A lone phenylalanine lies among the small nonpolar, polar and charged side chains of a mostly helical patch on the target, a lysozyme inhibitor LprI N-terminal domain-containing protein from Hyphomicrobiales. A 71-residue minibinder was modelled against this patch. All structures and binding effects described here were computed, and only experiments could confirm them.

Target sequence: MKLTLFTLSTIAVLACGDAHAASFDCSKASAPDEFTVCDSRELSQLDVKMATLYETVIKLVGMGVRGDLQDQQRVFLRARSDCGHDRMCIRNLYTARIHALETEVTRISRGGPY

Starting binder sequence: MKEKLKEKFEKFKKYVEEGKGSRLTKDIYLYYFAYMIKKLKIKELKEELLELLDKINASEASKRYARKILA

Here is the predicted structure of the unmutated complex.
């Protein structure tokens, strides 16, 4: 029961997983904004929230709205790249993006259990 | 840093001037430029952004944010 006990994966998974990446692999981060997100617990948590909302919403909308949301996501990522190492610049973009996505969720669930 | 922001802002103004761009793209970049112009204290861009708000097709929320942070 030799090698499997020391697969080492448990230690590496904890170090790489939740602390560093929500929507992208932080071990592959290569741009200033990506390092900044990965280095911040707050920004990493906002990134997870934003990515989860985005992936959920695009599954619930029609092709036209889905295309719009995909375009908006590309623009968001470009603006985040333009923030560079500035944590507050990035935080402001995540906050605005999350609010926009939450508005879409509310619109979709209008007849729901609100 | 200031020089690069000015270059990006000129491109953004041209994008707004085209009139056909995505409203949400304009919203995202309003948040970005308002914050960066305030942070870097670039008086000329502050005045230019405030003037741009009168003609940009963006959400009232993003315009209100820009006016508030630049005040």
């Amino acid at each position: 029961m030799k090698l499997t006990l020391f697969t080492l994966s448990t230690i590496a998974v904890l170090a790489c997983g939740d602390a560093h990446a929500a929507s992208f692999d932080c071990s592959k981060a290569s741009a200033p904004d990506e390092f900044t997100v990965c280095d911040s617990r707050e920004l990493s948590q906002l990134d997870v929230k934003m990515a989860t909302l985005y992936e959920t919403v695009i599954k619930l909308v029609g092709m036209g709205v889905r295309g719009d949301l995909q375009d908006q996501q590309r623009v968001f990522l470009r603006a985040r790249s333009d923030c560079g190492h500035d944590r507050m610049c990035i935080r402001n973009l995540y906050t605005a993006r999350i609010h926009a996505l939450e508005t879409e969720v509310t619109r979709i669930s209008r007849g729901g259990p609100y | 840093m200031k020089e690069k922001l000015k270059e990006k802002f000129e491109k953004f103004k041209k994008y707004v001037e085209e009139g056909k761009g995505s409203r949400l793209t304009k919203d995202i970049y309003l948040y970005y430029f308002a914050y960066m112009i305030k942070k870097l204290k670039i008086k000329e861009l502050k005045e230019e952004l405030l003037e741009l708000l009168d003609k940009i097709n963006a959400s009232e929320a993003s315009k209100r944010y820009a006016r508030k942070i630049l005040a």

The binder's second helix supplied most of the starting interface, running from target Q72, past V75 and the phenylalanine F76, to D82, D86 and C89. Each candidate was compared with the baseline, the best design up to that point. All substitutions were in the binder.

## Candidate 1: four positions

Y32→F/M36→K/D54→E/Y65→F was computed to be favorable and became the baseline. Binder F32 kept the tyrosine's contacts with target D82, C83 and C89, so the hydroxyl seemed dispensable. K36 still lay against target C89 and added a salt bridge to D86. F65 gave up a hydrogen bond to target N92, while position 54 stayed clear of the target. The new charge pair may have helped, but no substitution was tested alone.

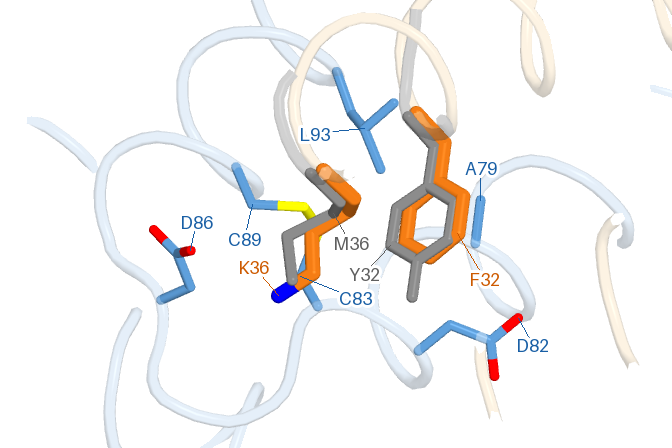
Y32→F and M36→K near target D82, C83, D86 and C89, with old side chains gray, new ones orange and target residues blue. In every panel, a dashed line is a polar contact in that particular model; the text follows the consensus of the predictions, so the two can differ.

## Candidate 2: positions 8 and 35

K8→D/Y35→F was expected to be a much weaker binder, and no reliable pose emerged. Binder K8 had formed a salt bridge with target D82, which an aspartate would tend to repel. Phenylalanine lacked the hydroxyl that had linked Y35 to target D86. Either change could have been responsible.

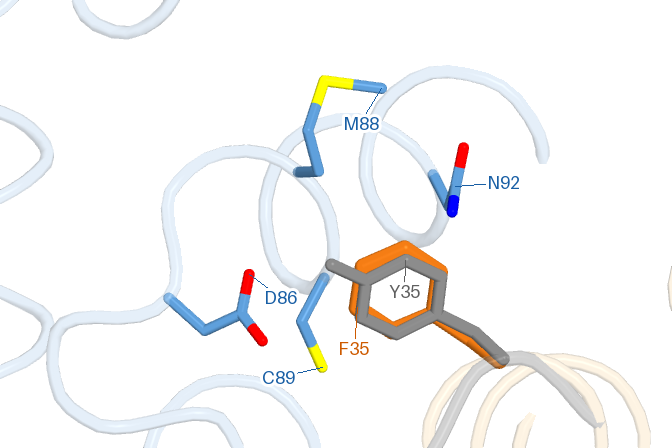
Y35→F, laid onto the earlier design's pose, beside target D86, M88, C89 and N92.

## Candidate 3: position 28

I28→V was computed to be strongly unfavorable, leaving the binder's placement uncertain. The isoleucine, in the second helix, had rested against target V75 and F76. Valine is only one carbon smaller, which suggested that this nonpolar contact needed the longer reach.

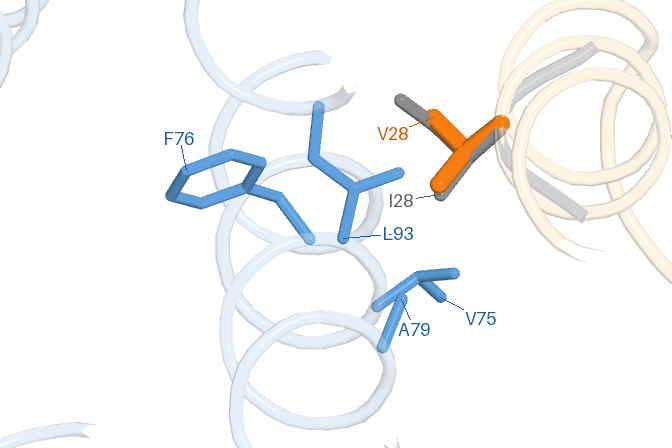
I28→V among target V75, F76, A79 and L93.

## Candidate 4: position 61

With A61→F, the design was expected to bind far more weakly. The alanine, in the binder's fourth helix, had made no consistent contact with the target. A large ring may have been hard to accommodate here, but without a dependable pose the cause remained unclear.

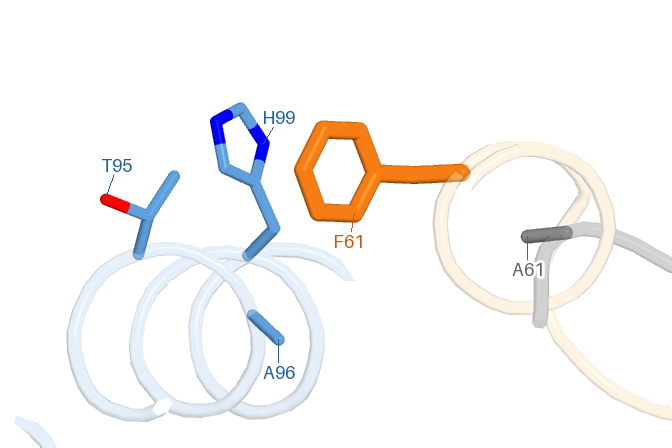
A61→F near target T95, A96 and H99.

## Candidate 5: position 31

Y31→H was computed to be unfavorable. Like the tyrosine, the histidine in the second helix touched target A96, and it found no new partner. The smaller, more polar ring may have covered that nonpolar spot less well.

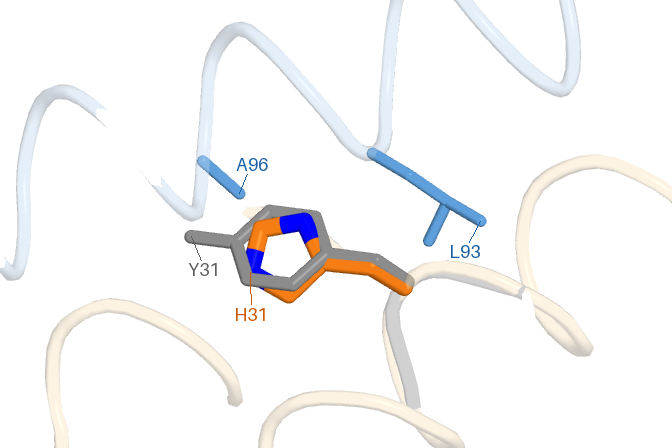
Y31→H beside target L93 and A96.

## Candidate 6: both helices

L24→T/Y31→F/K36→L/F65→N gave a much weaker predicted binder that could not be placed with confidence. Leucine at 36 could not keep the salt bridge to target D86. The other substitutions altered side chains facing target Q72, A96 and N92, respectively, so the loss could not be traced to one position.

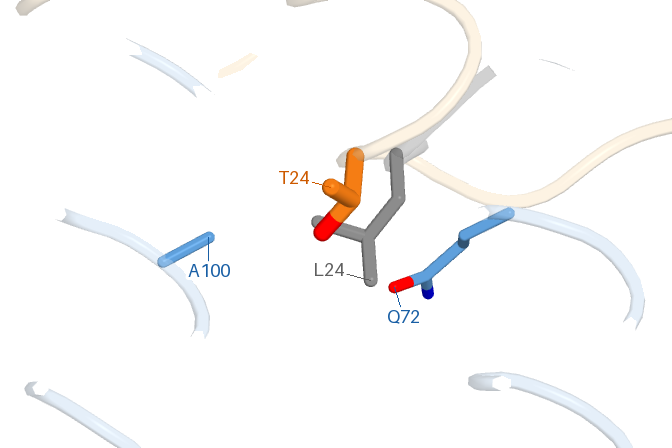
L24→T near target Q72 and A100.

## Candidate 7: position 35

Y35→H was computed to be roughly neutral, and the baseline kept its tyrosine. The histidine preserved both the hydrogen bond to target D86 and the contacts with D86, M88 and C89. A ring able to donate a hydrogen bond appeared to suit this position.

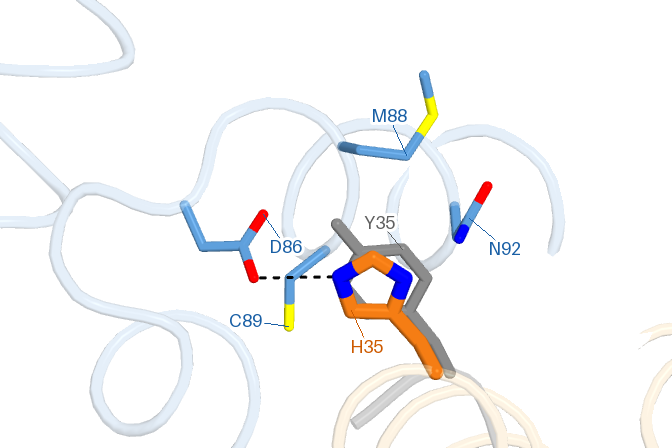
Y35→H beside target D86, M88, C89 and N92.

## Candidate 8: positions 8 and 24

The pair K8→H/L24→H was expected to make a weaker binder. H24 lay against target Q72, as the leucine had, but H8 only grazed target D82. Histidine is shorter than lysine and mostly uncharged at neutral pH, so the missing salt bridge was a plausible cause, although H24 may have contributed.

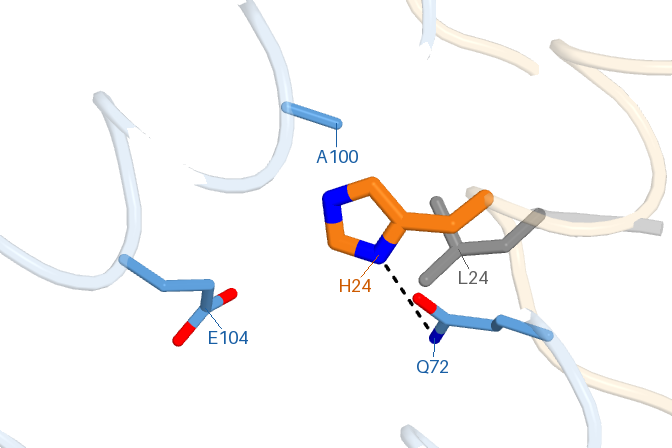
L24→H near target Q72, A100 and E104.

## Candidate 9: position 8

K8→R was computed to be highly unfavorable and yielded no trustworthy pose. Arginine retained the positive charge that had paired this first-helix position with target D82, so charge alone was apparently insufficient. Its broader tip may have fitted poorly, though the contacts offered no explanation.

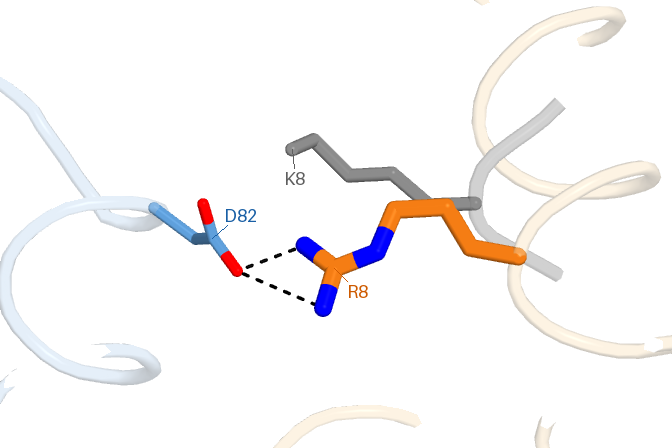
K8→R beside target D82.

## Candidate 10: along the second helix

For L24→F/Y29→Q/F32→Y/Y35→K, the expectation was a far weaker binder, with no well-defined placement. Rings were removed from binder position 29, facing target V75 and A79, and position 35, facing M88 and C89, while one was added opposite Q72. Y32 had been tolerated in the starting design, making the other substitutions likelier suspects.

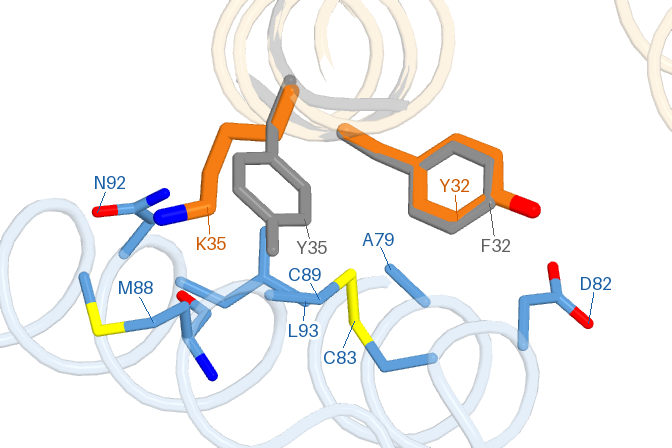
Y35→K and F32→Y, laid onto the earlier design's pose, near target D82, C83, M88 and C89.

## Candidate 11: positions 36 and 65

K36→M/F65→L was computed to be very unfavorable, and the pose became unreliable. Methionine removed a salt bridge to target D86, and leucine replaced a ring that had only brushed target N92. The starting design had managed with M36, so the lost charge was probably not the whole explanation.

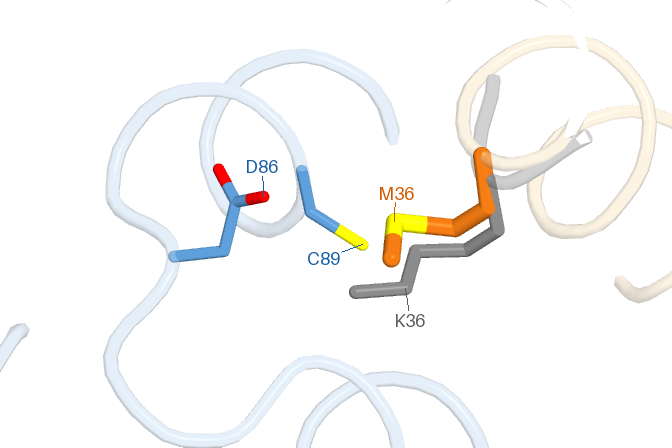
K36→M beside target D86 and C89.

## Candidate 12: positions 31 and 61

Y31→H/A61→F was expected to be a much stronger binder and became the baseline. Binder H31 now hydrogen-bonded to the backbone of target N92 and nestled against N92, T95 and A96. F61 reached target T95 and H99, bringing more of the fourth helix into the interface.

Each substitution had been unfavorable alone, so the predicted gain depended on the pair. Perhaps the smaller ring at 31 made room for the phenylalanine, which in turn held the histidine in position to bond.

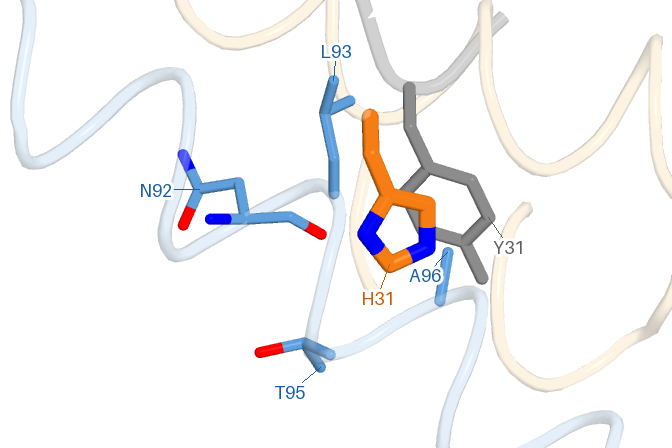
Y31→H among target N92, L93, T95 and A96.

## Candidate 13: positions 22 and 39

S22→Q/K39→R was computed to be unfavorable. In a binder loop, Q22 reached target D68 and Q72, where serine had made only a glancing contact with Q72. R39 retained the salt bridge to target D86. However, binder H31 lost its hold on target N92, including the hydrogen bond, which may have outweighed the added contact at the edge.

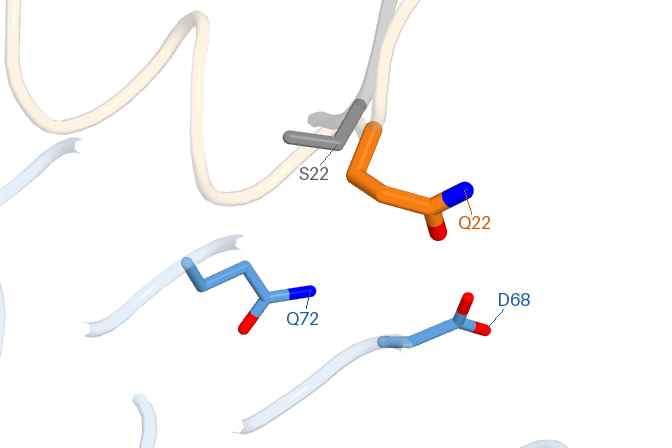
Q22, from the substitution S22→Q, near target D68 and Q72.

## Candidate 14: positions 32 and 65

A far weaker binder was expected from F32→W/F65→W. W32 kept target D82 and C89 but traded C83 for L93, while W65 stayed against N92. Elsewhere, binder I28 parted from target F76, H31 stopped packing against N92, and K36 left C89. The bulkier rings may have propped the surfaces apart.

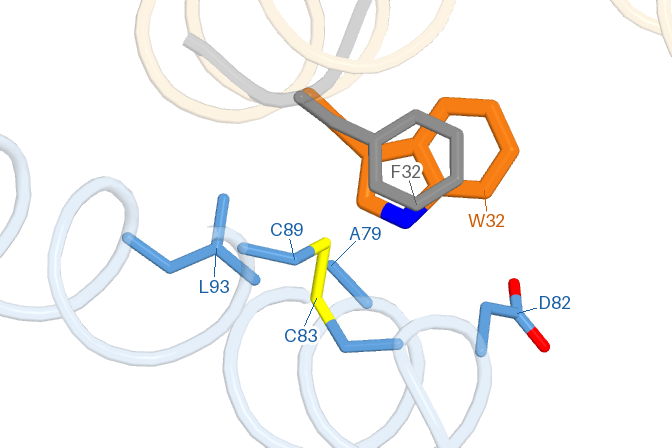
F32→W among target A79, D82, C83, C89 and L93.

## Candidate 15: positions 24 and 28

L24→G/I28→A was computed to be strongly unfavorable. Binder G24 only skimmed target Q72 and V75, and A28 no longer reached F76. Binder Y29 gained a hydrogen bond to target D82 and F61 met A96, but H31 lost N92 and F61 lost T95. Shortening position 28 probably hurt, as it had with valine, and glycine may also have loosened the helix.

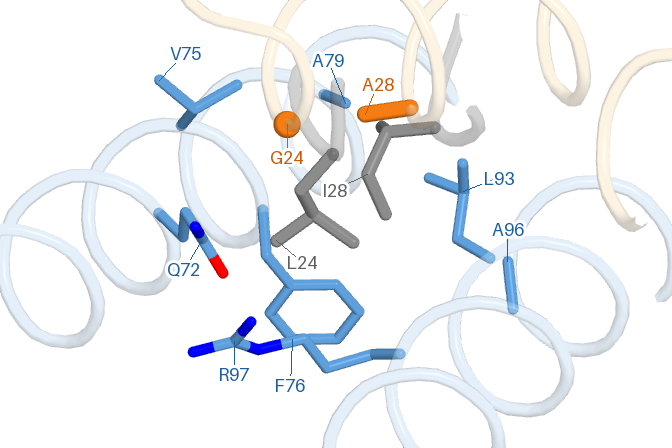
I28→A and L24→G near target Q72, V75, F76, A79 and L93.

## Candidate 16: position 24

L24→A was expected to be a much stronger binder and became the baseline. The alanine kept target Q72 but gave up A100, and binder I28 gained contact with target V75. Binder Y29 lost target A79, and K36 lost both C89 and its salt bridge to D86. A small, helix-favoring residue may have let this end of the helix settle closer, though the contacts did not fully account for so large a gain.

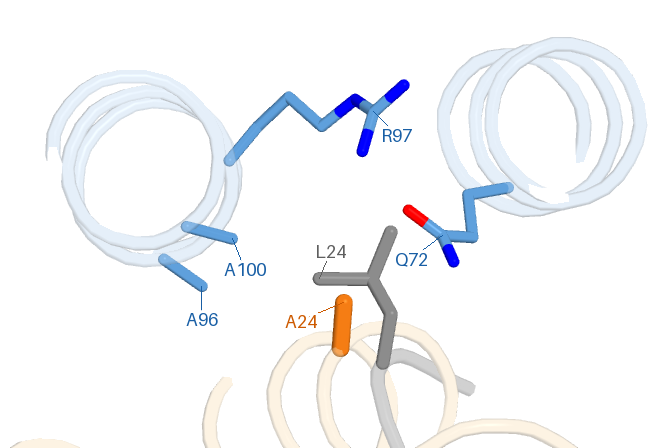
L24→A near target Q72, A96, R97 and A100.

## The resulting design

Candidate 16 was the best overall, with a confidently modelled interface and much stronger predicted binding than the start. It carried L24→A/Y31→H/Y32→F/M36→K/D54→E/A61→F/Y65→F.

Final binder sequence: MKEKLKEKFEKFKKYVEEGKGSRATKDIYLHFFAYKIKKLKIKELKEELLELLEKINASEFSKRFARKILA

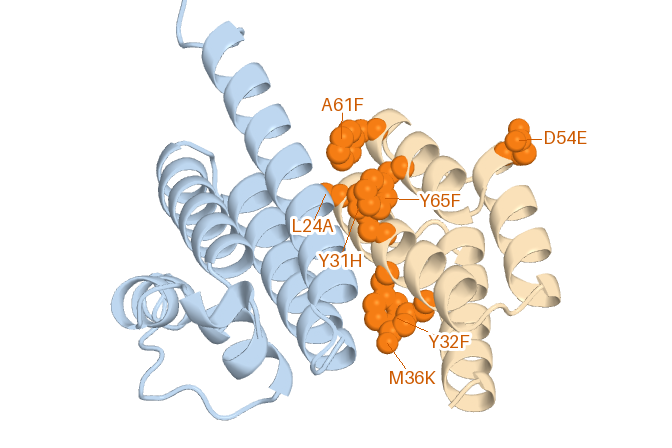
The final complex, with the target pale blue, the binder pale orange and side chains that differ from the start as orange spheres.

## What the target wanted

The predictions favored a nonpolar center, with binder I28 against target V75 and F76, supported by T25 and Y29 on V75, and F32 over target C83 and C89. Beside target Q72, they favored alanine at binder position 24, with nearby S22 supplying a hydrogen bond.

The target's aspartates were matched by lysines, binder K8 at D82 and K39 at D86. D86 also accepted a hydrogen bond from tyrosine or histidine at binder position 35. The K36 salt bridge was absent from the best design and so seemed optional. Along target N92 to H99, the predictions favored binder H31 and F61 together, with F65 against N92.

They argued against shortening binder I28, replacing K8 even with arginine, and introducing H31 or F61 alone. Tryptophans at 32 and 65, and glutamine at 22 with arginine at 39, were also disfavored, though only tested as pairs.